Stepwise redesign of a minibinder against a bacterial nucleotidyl transferase domain protein

The target was a bacterial polymerase nucleotidyl transferase domain-containing protein.

Target sequence: MSIMSDMFKKAVLQKLQEHREALRQVYGVQSLILFGSVARSTANPTSNVDLFVTFAEPATFDQYMNLKFHLEDLLQCSVDLVTKGAVRPHIMPKIEREGVHAA

Starting binder sequence: MASFREEVLNRFLRYLEERSPESGVPPEMLEKLAEEVAEEARKVSSISDLAFPLFEFLQNLKSDDPDIDTSAIDKAMRFAYDFLKELEASQ

Here is the predicted structure of the unmutated complex.
Amino acid sequence: MSIMSDMFKKAVLQKLQEHREALRQVYGVQSLILFGSVARSTANPTSNVDLFVTFAEPATFDQYMNLKFHLEDLLQCSVDLVTKGAVRPHIMPKIEREGVHAA
Amino acid sequence: MASFREEVLNRFLRYLEERSPESGVPPEMLEKLAEEVAEEARKVSSISDLAFPLFEFLQNLKSDDPDIDTSAIDKAMRFAYDFLKELEASQ
Repeated sequence: MSIMSDMFKKAVLQKLQEHREALRQVYGVQSLILFGSVARSTANPTSNVDLFVTFAEPATFDQYMNLKFHLEDLLQCSVDLVTKGAVRPHIMPKIEREGVHAA
Repeated sequence: MASFREEVLNRFLRYLEERSPESGVPPEMLEKLAEEVAEEARKVSSISDLAFPLFEFLQNLKSDDPDIDTSAIDKAMRFAYDFLKELEASQ
């Protein structure tokens, strides 16, 4: 685990928290949980940022993709955006164990 | 006069030819998507009614297949979404 990976994790979390109000008001985000290699501080240059999202109301395809594009622009990385309905059963415990609340 | 389903399929096949090399979507995923576009286009008569079933299909792939690459599904979601936007813009 590198100092660089830990700094990246902190930067991602800080950026998401700074934009929490816009994420809620514009994109309907109820919560975002960071998980995966960034959350574990093991990310490498090819790692995506894995985010588990809960929307205040069921999202349309437009709303989902608009949020994804916004997050990728905000973070300047590829974002794997996962919704509750799309989480496979073996992934949910992983999110619960290693997830870090980001917004 | 071509049916809605025929028009959607013809447009999707052209979209595949033009966009798939640069999409990063695995060929098997593009095949699954083409099959689903064809199936859903049979059930509806408008582009706005096509979007949600495709979204649900793609989201369910993440939960239904333990071996499927979620990054591939993510790229397929972008590919399908961009197709729908092109289809809407041409109306």

Computation, not experiment, lay behind every structure and every effect on binding described here.

1. The first step applied F55M+L58I+Y81W to the starting design, the initial template. Binder Phe55 had rested against target Thr60, Phe61 and Tyr64, and Leu58 had grazed target Phe61. Binder Tyr81 had covered target Phe61, Met65 and Phe69 and hydrogen-bonded to Asp62. The variant was predicted to bind far more loosely and was discarded. No reliable complex emerged, perhaps because both aromatic side chains around target Phe61 had been reshaped at once.

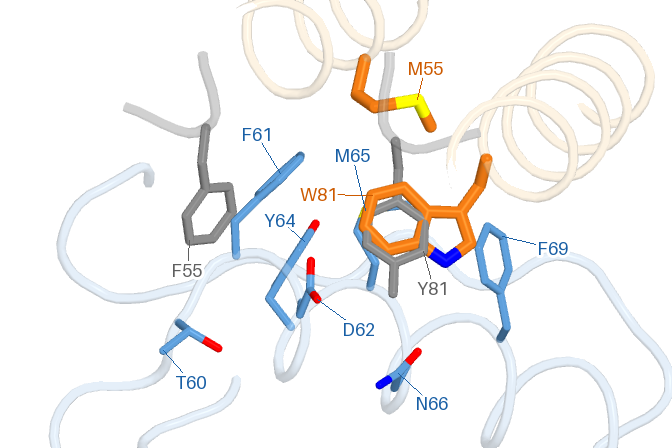
Y81W and F55M near target Phe61, Asp62 and Tyr64, with old side chains gray, new ones orange and target residues blue. These views use one predicted model apiece and draw its polar contacts as dashes; the discussion ignores those that don't recur across predictions.

2. In A51L+S71Y+R78Q, binder Ala51 had skimmed target Phe61, Ser71 had lacked a steady partner, and Arg78 had touched target Met65 and formed a salt bridge with Glu72. The modelled interaction was roughly preserved, and the template stayed. Binder Leu51 met target Phe61, Tyr71 reached target Asp50 and Asp80, and Gln78 kept only target Met65. The salt bridge seemed either dispensable or offset by the added packing.

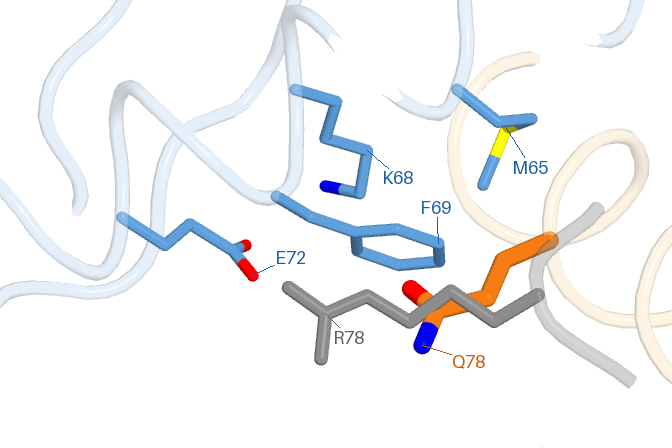
R78Q beside target Met65 and Glu72.

3. R78I+L84Q+K85E replaced binder Arg78, which had contacted target Met65 and Glu72, Leu84, which had leaned on target Phe61, and Lys85, which had paired with target Asp62. The binder was expected to bind much less tightly and was dropped. It could not be placed with confidence. Plausibly, glutamine removed hydrophobic cover from target Phe61 while glutamate repelled Asp62.

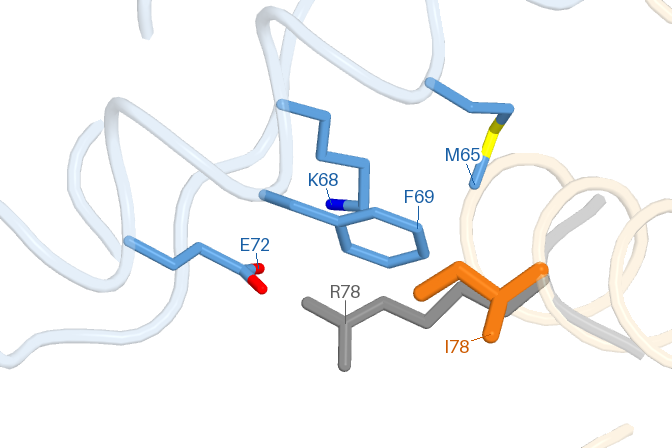
R78I among target Met65, Lys68, Phe69 and Glu72.

4. F55M+D74N+Y81T changed both binder aromatics at target Phe61, along with binder Asp74, which had paired with target Lys68 close to the acidic Glu72 and Asp80. Computed affinity fell sharply, and the template was retained. No dependable structure resulted; the loss of both rings was a likely, though unisolated, cause.

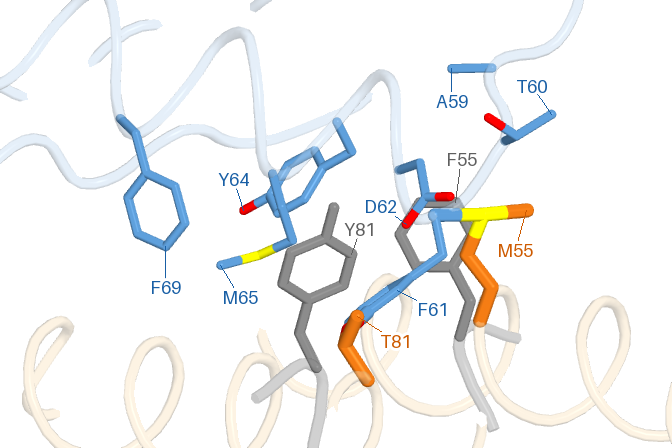
Y81T and F55M around target Phe61, Tyr64 and Met65.

5. In I68P+T70S+D74Q, binder loop residues Ile68 and Thr70 had brushed target Arg88, while Asp74 had sat among target Lys68, Glu72 and Asp80. Predicted affinity was higher, and the variant became the template. Binder Gln74 hydrogen-bonded to target Tyr64, Lys68 and the Leu81 backbone, and lay against Asp80 and Leu81. Binder Pro68 met target His90, and Ser70 grazed target Asp80. Removing a negative charge from acidic surroundings probably helped, and proline may have steadied the loop.

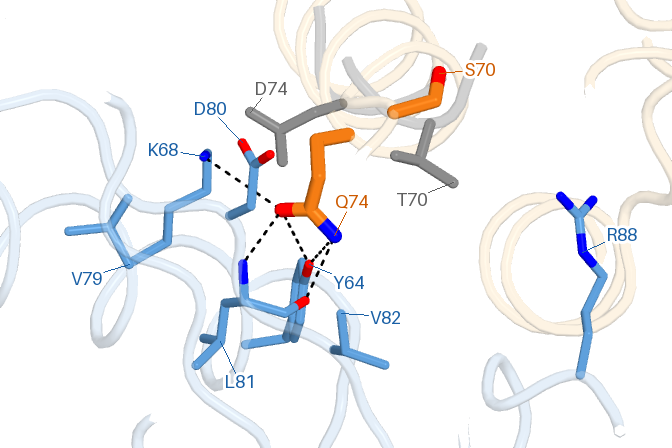
D74Q and T70S near target Tyr64, Lys68, Asp80 and Leu81.

6. F55M+D67Y+S71Y altered binder Phe55, seated on target Thr60, Phe61 and Tyr64, Asp67, at the edge of target His90, and Ser71, lightly touching target Asp80 and Asn48. The modelled hold loosened greatly, and the variant was set aside. The binder adopted a different orientation, with Met55 on target Phe61 and Met65 and neither new tyrosine firmly engaged. F55M had now accompanied three large losses, suggesting that a flexible side chain replaced the flat ring poorly.

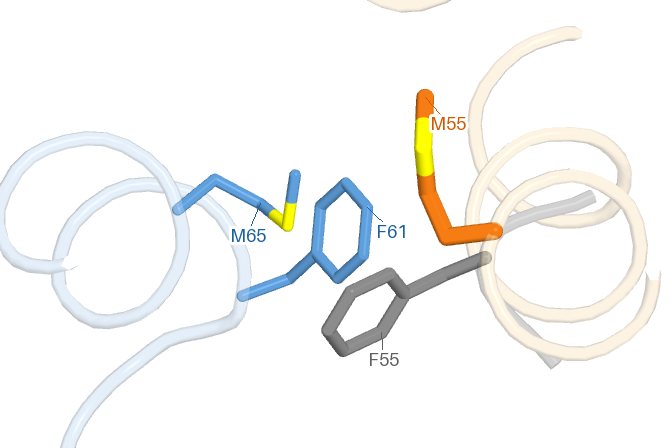
F55M at target Phe61 and Met65, with the old binder superimposed on the new pose.

7. The single substitution K62A shortened a binder lysine that by then made only glancing contact with target Arg88. The variant was predicted to bind more tightly and became the template. Binder Ala62 settled against target Ala86. A methyl group apparently suited this close approach between helices better than a long, charged side chain.

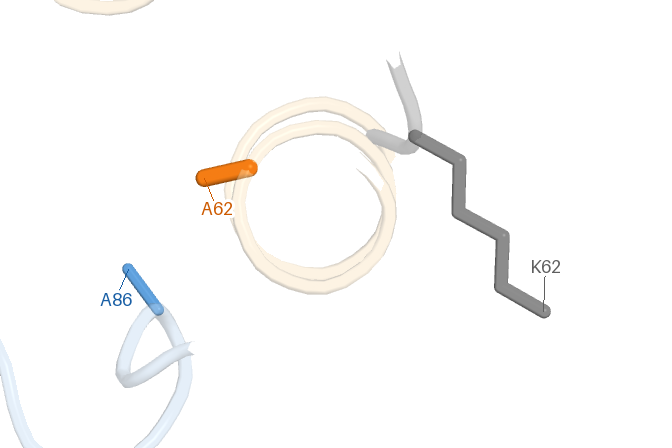
K62A opposite target Ala86, with the old binder superimposed on the new pose.

8. In Q59E+P68V, binder Gln59 had hydrogen-bonded to target Thr83 and touched Ala86, and binder Pro68 had rested on target His90. The computed interaction was greatly weakened, so the template stood. Without a trustworthy complex, this step could not distinguish the effect of a new charge from that of a less constrained loop.

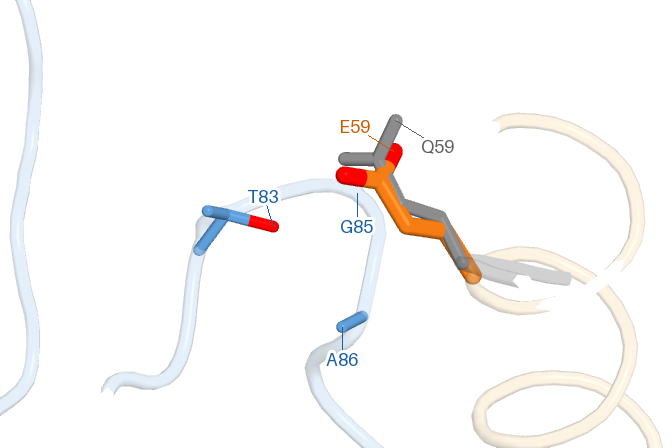
Q59E near target Thr83, Gly85 and Ala86, with the variant superimposed on the template's pose.

9. Q59E+S63A again replaced binder Gln59, the partner of target Thr83, together with binder Ser63, which had skimmed target Gly85, Ala86, Val87 and Pro89. The binder was expected to bind more tightly, and both substitutions entered the template. Binder Glu59 kept the hydrogen bond and met target Gly85, while Ala63 packed against target Ala86. A second small nonpolar side chain may have improved the fit. Since glutamate was tolerated here, P68V became the likelier cause of the loss in step 8.

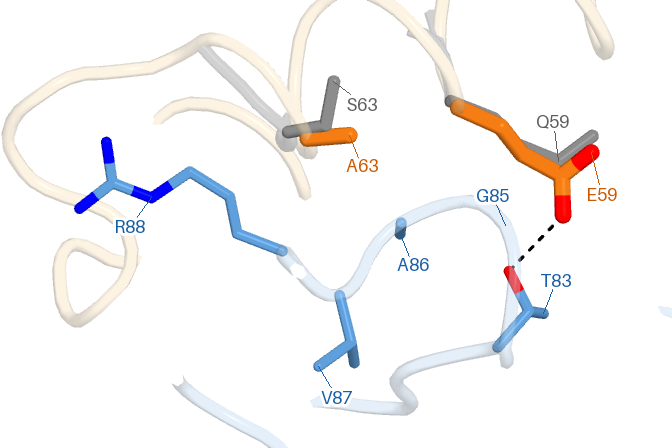
Q59E and S63A along target Thr83, Gly85 and Ala86.

10. In A63E+P68L+S71K, binder Ala63 had adjoined target Ala86, Pro68 had grazed target Arg88, and Ser71 had hydrogen-bonded to target Asn48 and Asp80. In silico, affinity dropped steeply, and the variant was rejected. No convincing complex formed. Crowding at position 63, loss of the loop proline and loss of the serine's hydrogen bonds were all possible causes.

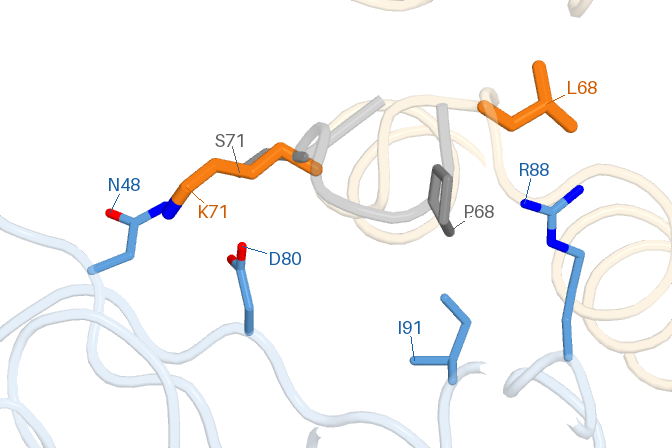
S71K and P68L near target Asn48, Asp80 and Arg88, with the variant superimposed on the template's pose.

11. E17R+Q74N changed binder Glu17, which had no steady target contact, and Gln74, which had hydrogen-bonded to target Tyr64, Lys68 and the Leu81 backbone. Predicted affinity was far lower, and the template remained. Binder Asn74 kept the other contacts but lost target Lys68, and binder Leu58, Ala63 and Ser71 also lost contacts. The shorter amide may have filled the site inadequately, although an indirect effect of binder Arg17, still without a partner, could not be excluded.

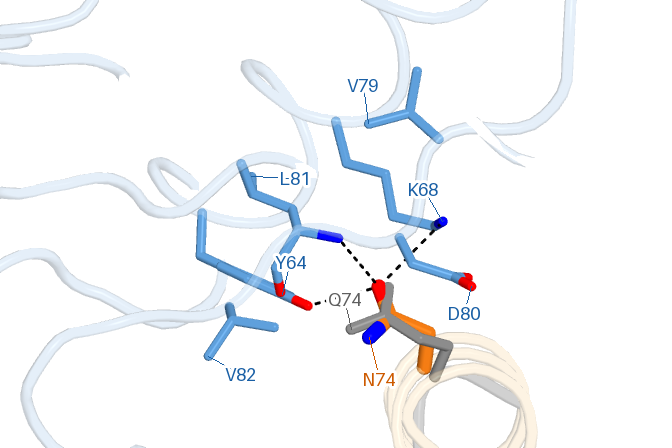
Q74N among target Tyr64, Lys68, Asp80 and Leu81.

12. In E59A+A62V+A80M, binder Glu59 had hydrogen-bonded to target Thr83, while binder Ala62 and Ala80 had lain against target Ala86 and Phe61, respectively. The computed hold slackened severely, and nothing was carried forward. The binder's placement was uncertain. Enlarging two closely packed alanines may have caused crowding, compounded by removal of the hydrogen bond.

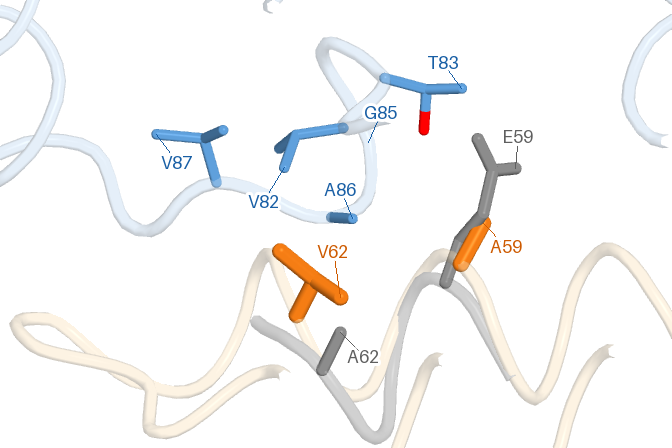
E59A and A62V near target Thr83 and Ala86, with the variant superimposed on the template's pose.

13. A63I+S71E replaced binder Ala63, next to target Ala86, and binder Ser71, bonded to target Asn48 and Asp80. The variant was predicted to bind more loosely and was not kept. Binder Ile63 met target Val87, Glu71 only brushed target Asn48, and Glu59 left target Thr83 for a salt bridge with Lys84. The branched side chain probably shifted the local packing, and glutamate was a poor chemical match for target Asp80.

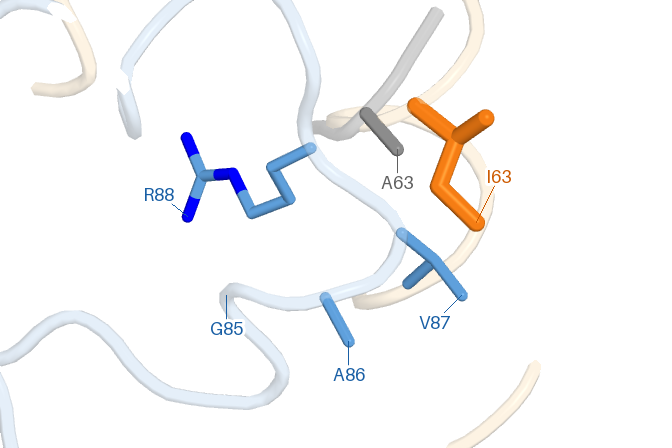
A63I beside target Ala86, Val87 and Arg88.

14. In E59R+D65P+P66S, binder Glu59 had engaged target Thr83 and Gly85, and binder Asp65 and Pro66 had skirted target Arg88. The modelled interaction was weakened, leaving the template unchanged. Binder Arg59 still bonded to target Thr83, Pro65 packed against target Phe35, Asp50, Asp80 and Val82, and Ser66 grazed target Lys94. However, binder Ala62, Ser71 and Gln74 lost target Ala86, Asn48 and Tyr64, respectively, so the rearrangement seemingly cost more than it gained.

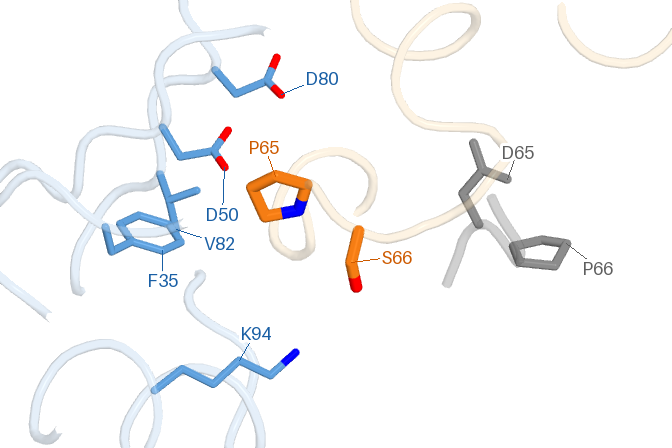
D65P and P66S near target Phe35, Val82 and Lys94, with the old binder superimposed on the new pose.

15. Q74N+A80F shortened binder Gln74, which had spanned target Tyr64, Lys68, Asp80 and Leu81, and enlarged binder Ala80, which had abutted target Phe61. The binder was expected to bind far less tightly and was discarded. No reliable structure was available to explain this, but changes at both positions had accompanied earlier large losses.

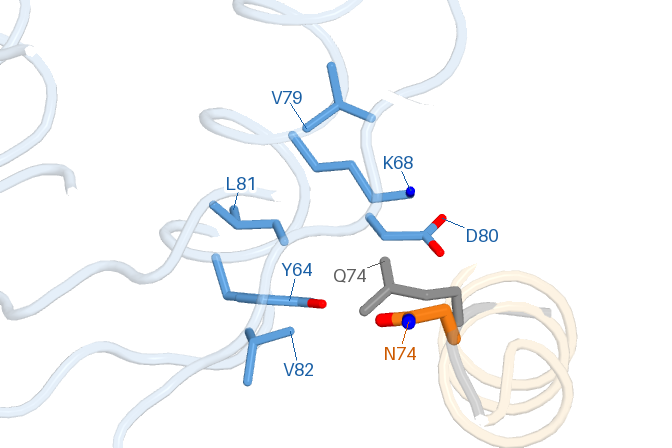
Q74N near target Tyr64, Lys68 and Leu81, with the variant superimposed on the template's pose.

16. A80F was then made alone, at the binder alanine facing target Phe61. It lowered computed affinity greatly, and the template was retained. Despite its size, binder Phe80 scarcely reached target Phe61. There was probably no room for a ring to pack there, and this substitution by itself could have accounted for step 15.

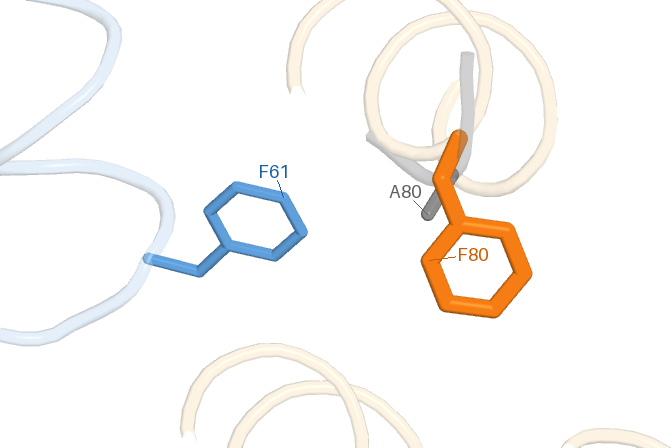
A80F beside target Phe61.

17. In E59Q+Q74N+Y81R, binder Glu59 had bonded to target Thr83, Gln74 to target Tyr64, Lys68 and Leu81, and Tyr81 to target Asp62 while covering Phe61, Met65 and Phe69. Predicted affinity was far below that of the template, which stayed. The complex could not be modelled confidently. Glutamine had served at position 59 before, so the likelier causes were the short asparagine and a charged arginine on a largely hydrophobic patch.

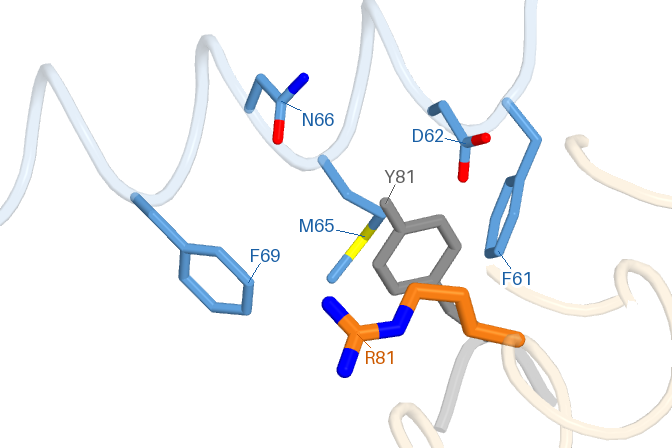
Y81R against target Phe61, Asp62, Met65 and Phe69.

18. F52A+Q74F+R78K changed binder Phe52, which had no steady partner, Gln74, bonded to target Tyr64, Lys68 and Leu81, and Arg78, lying across target Met65 and Phe69. The predicted hold tightened, and the variant became the template. Binder Phe74 gave up the hydrogen bonds and packed along target Asp80, Leu81 and Val82. Binder Lys78 kept the arginine's contacts, Ala52 made no steady ones, and Ala80 lost target Phe61. Broad packing on the target strand plausibly outweighed the polar bonds, although Q74F was never tested alone.

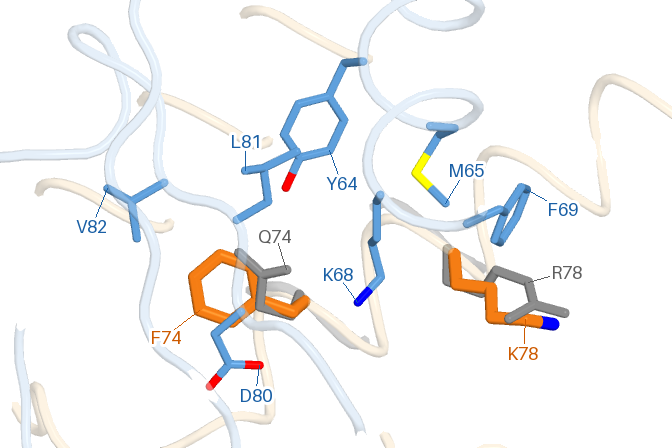
Q74F and R78K near target Met65, Phe69, Asp80, Leu81 and Val82.

The design from step 18 was the best overall. It carried F52A+Q59E+K62A+S63A+I68P+T70S+D74F+R78K, had a confidently modelled interface, and was predicted to bind far better than the starting design.

Final binder sequence: MASFREEVLNRFLRYLEERSPESGVPPEMLEKLAEEVAEEARKVSSISDLAAPLFEFLENLAADDPDPDSSAIFKAMKFAYDFLKELEASQ

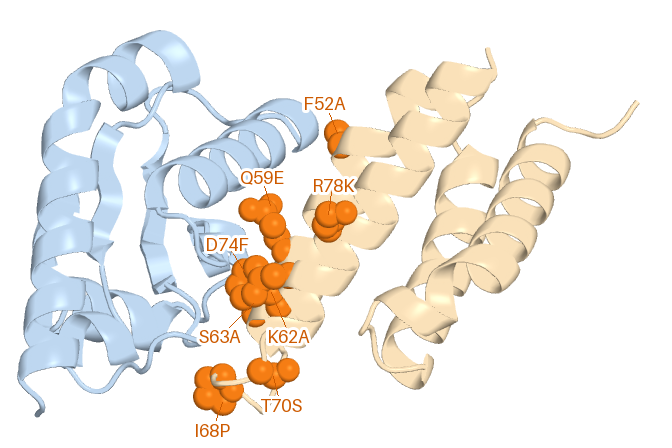
The whole final complex, with the target pale blue, the binder pale orange and side chains that differ from the start as orange spheres.

The predictions favored hydrophobic cover over the target helix bearing Phe61, Tyr64, Met65 and Phe69. Binder Phe55 and Tyr81 supplied aromatic rings, supported by Leu58, Met77, Leu84 and the long side chain of Lys78, while Tyr81 and Lys85 gave target Asp62 polar partners. Every variant that replaced either ring fared far worse, though always alongside other substitutions.

Along the target strand and the segment after it, the predictions favored a sizeable neutral side chain at binder position 74, with phenylalanine in the best design. They also favored binder Ser71 for target Asn48 and Asp80, a hydrogen-bonding residue at position 59 for target Thr83, alanines at 62 and 63 against target Ala86, and proline at loop position 68.

Single substitutions argued against lysine at binder position 62 and phenylalanine at 80. Combined substitutions argued, less certainly, against aspartate or asparagine at 74, bulk at 62 or 63, charge at 71 and replacement of Pro68.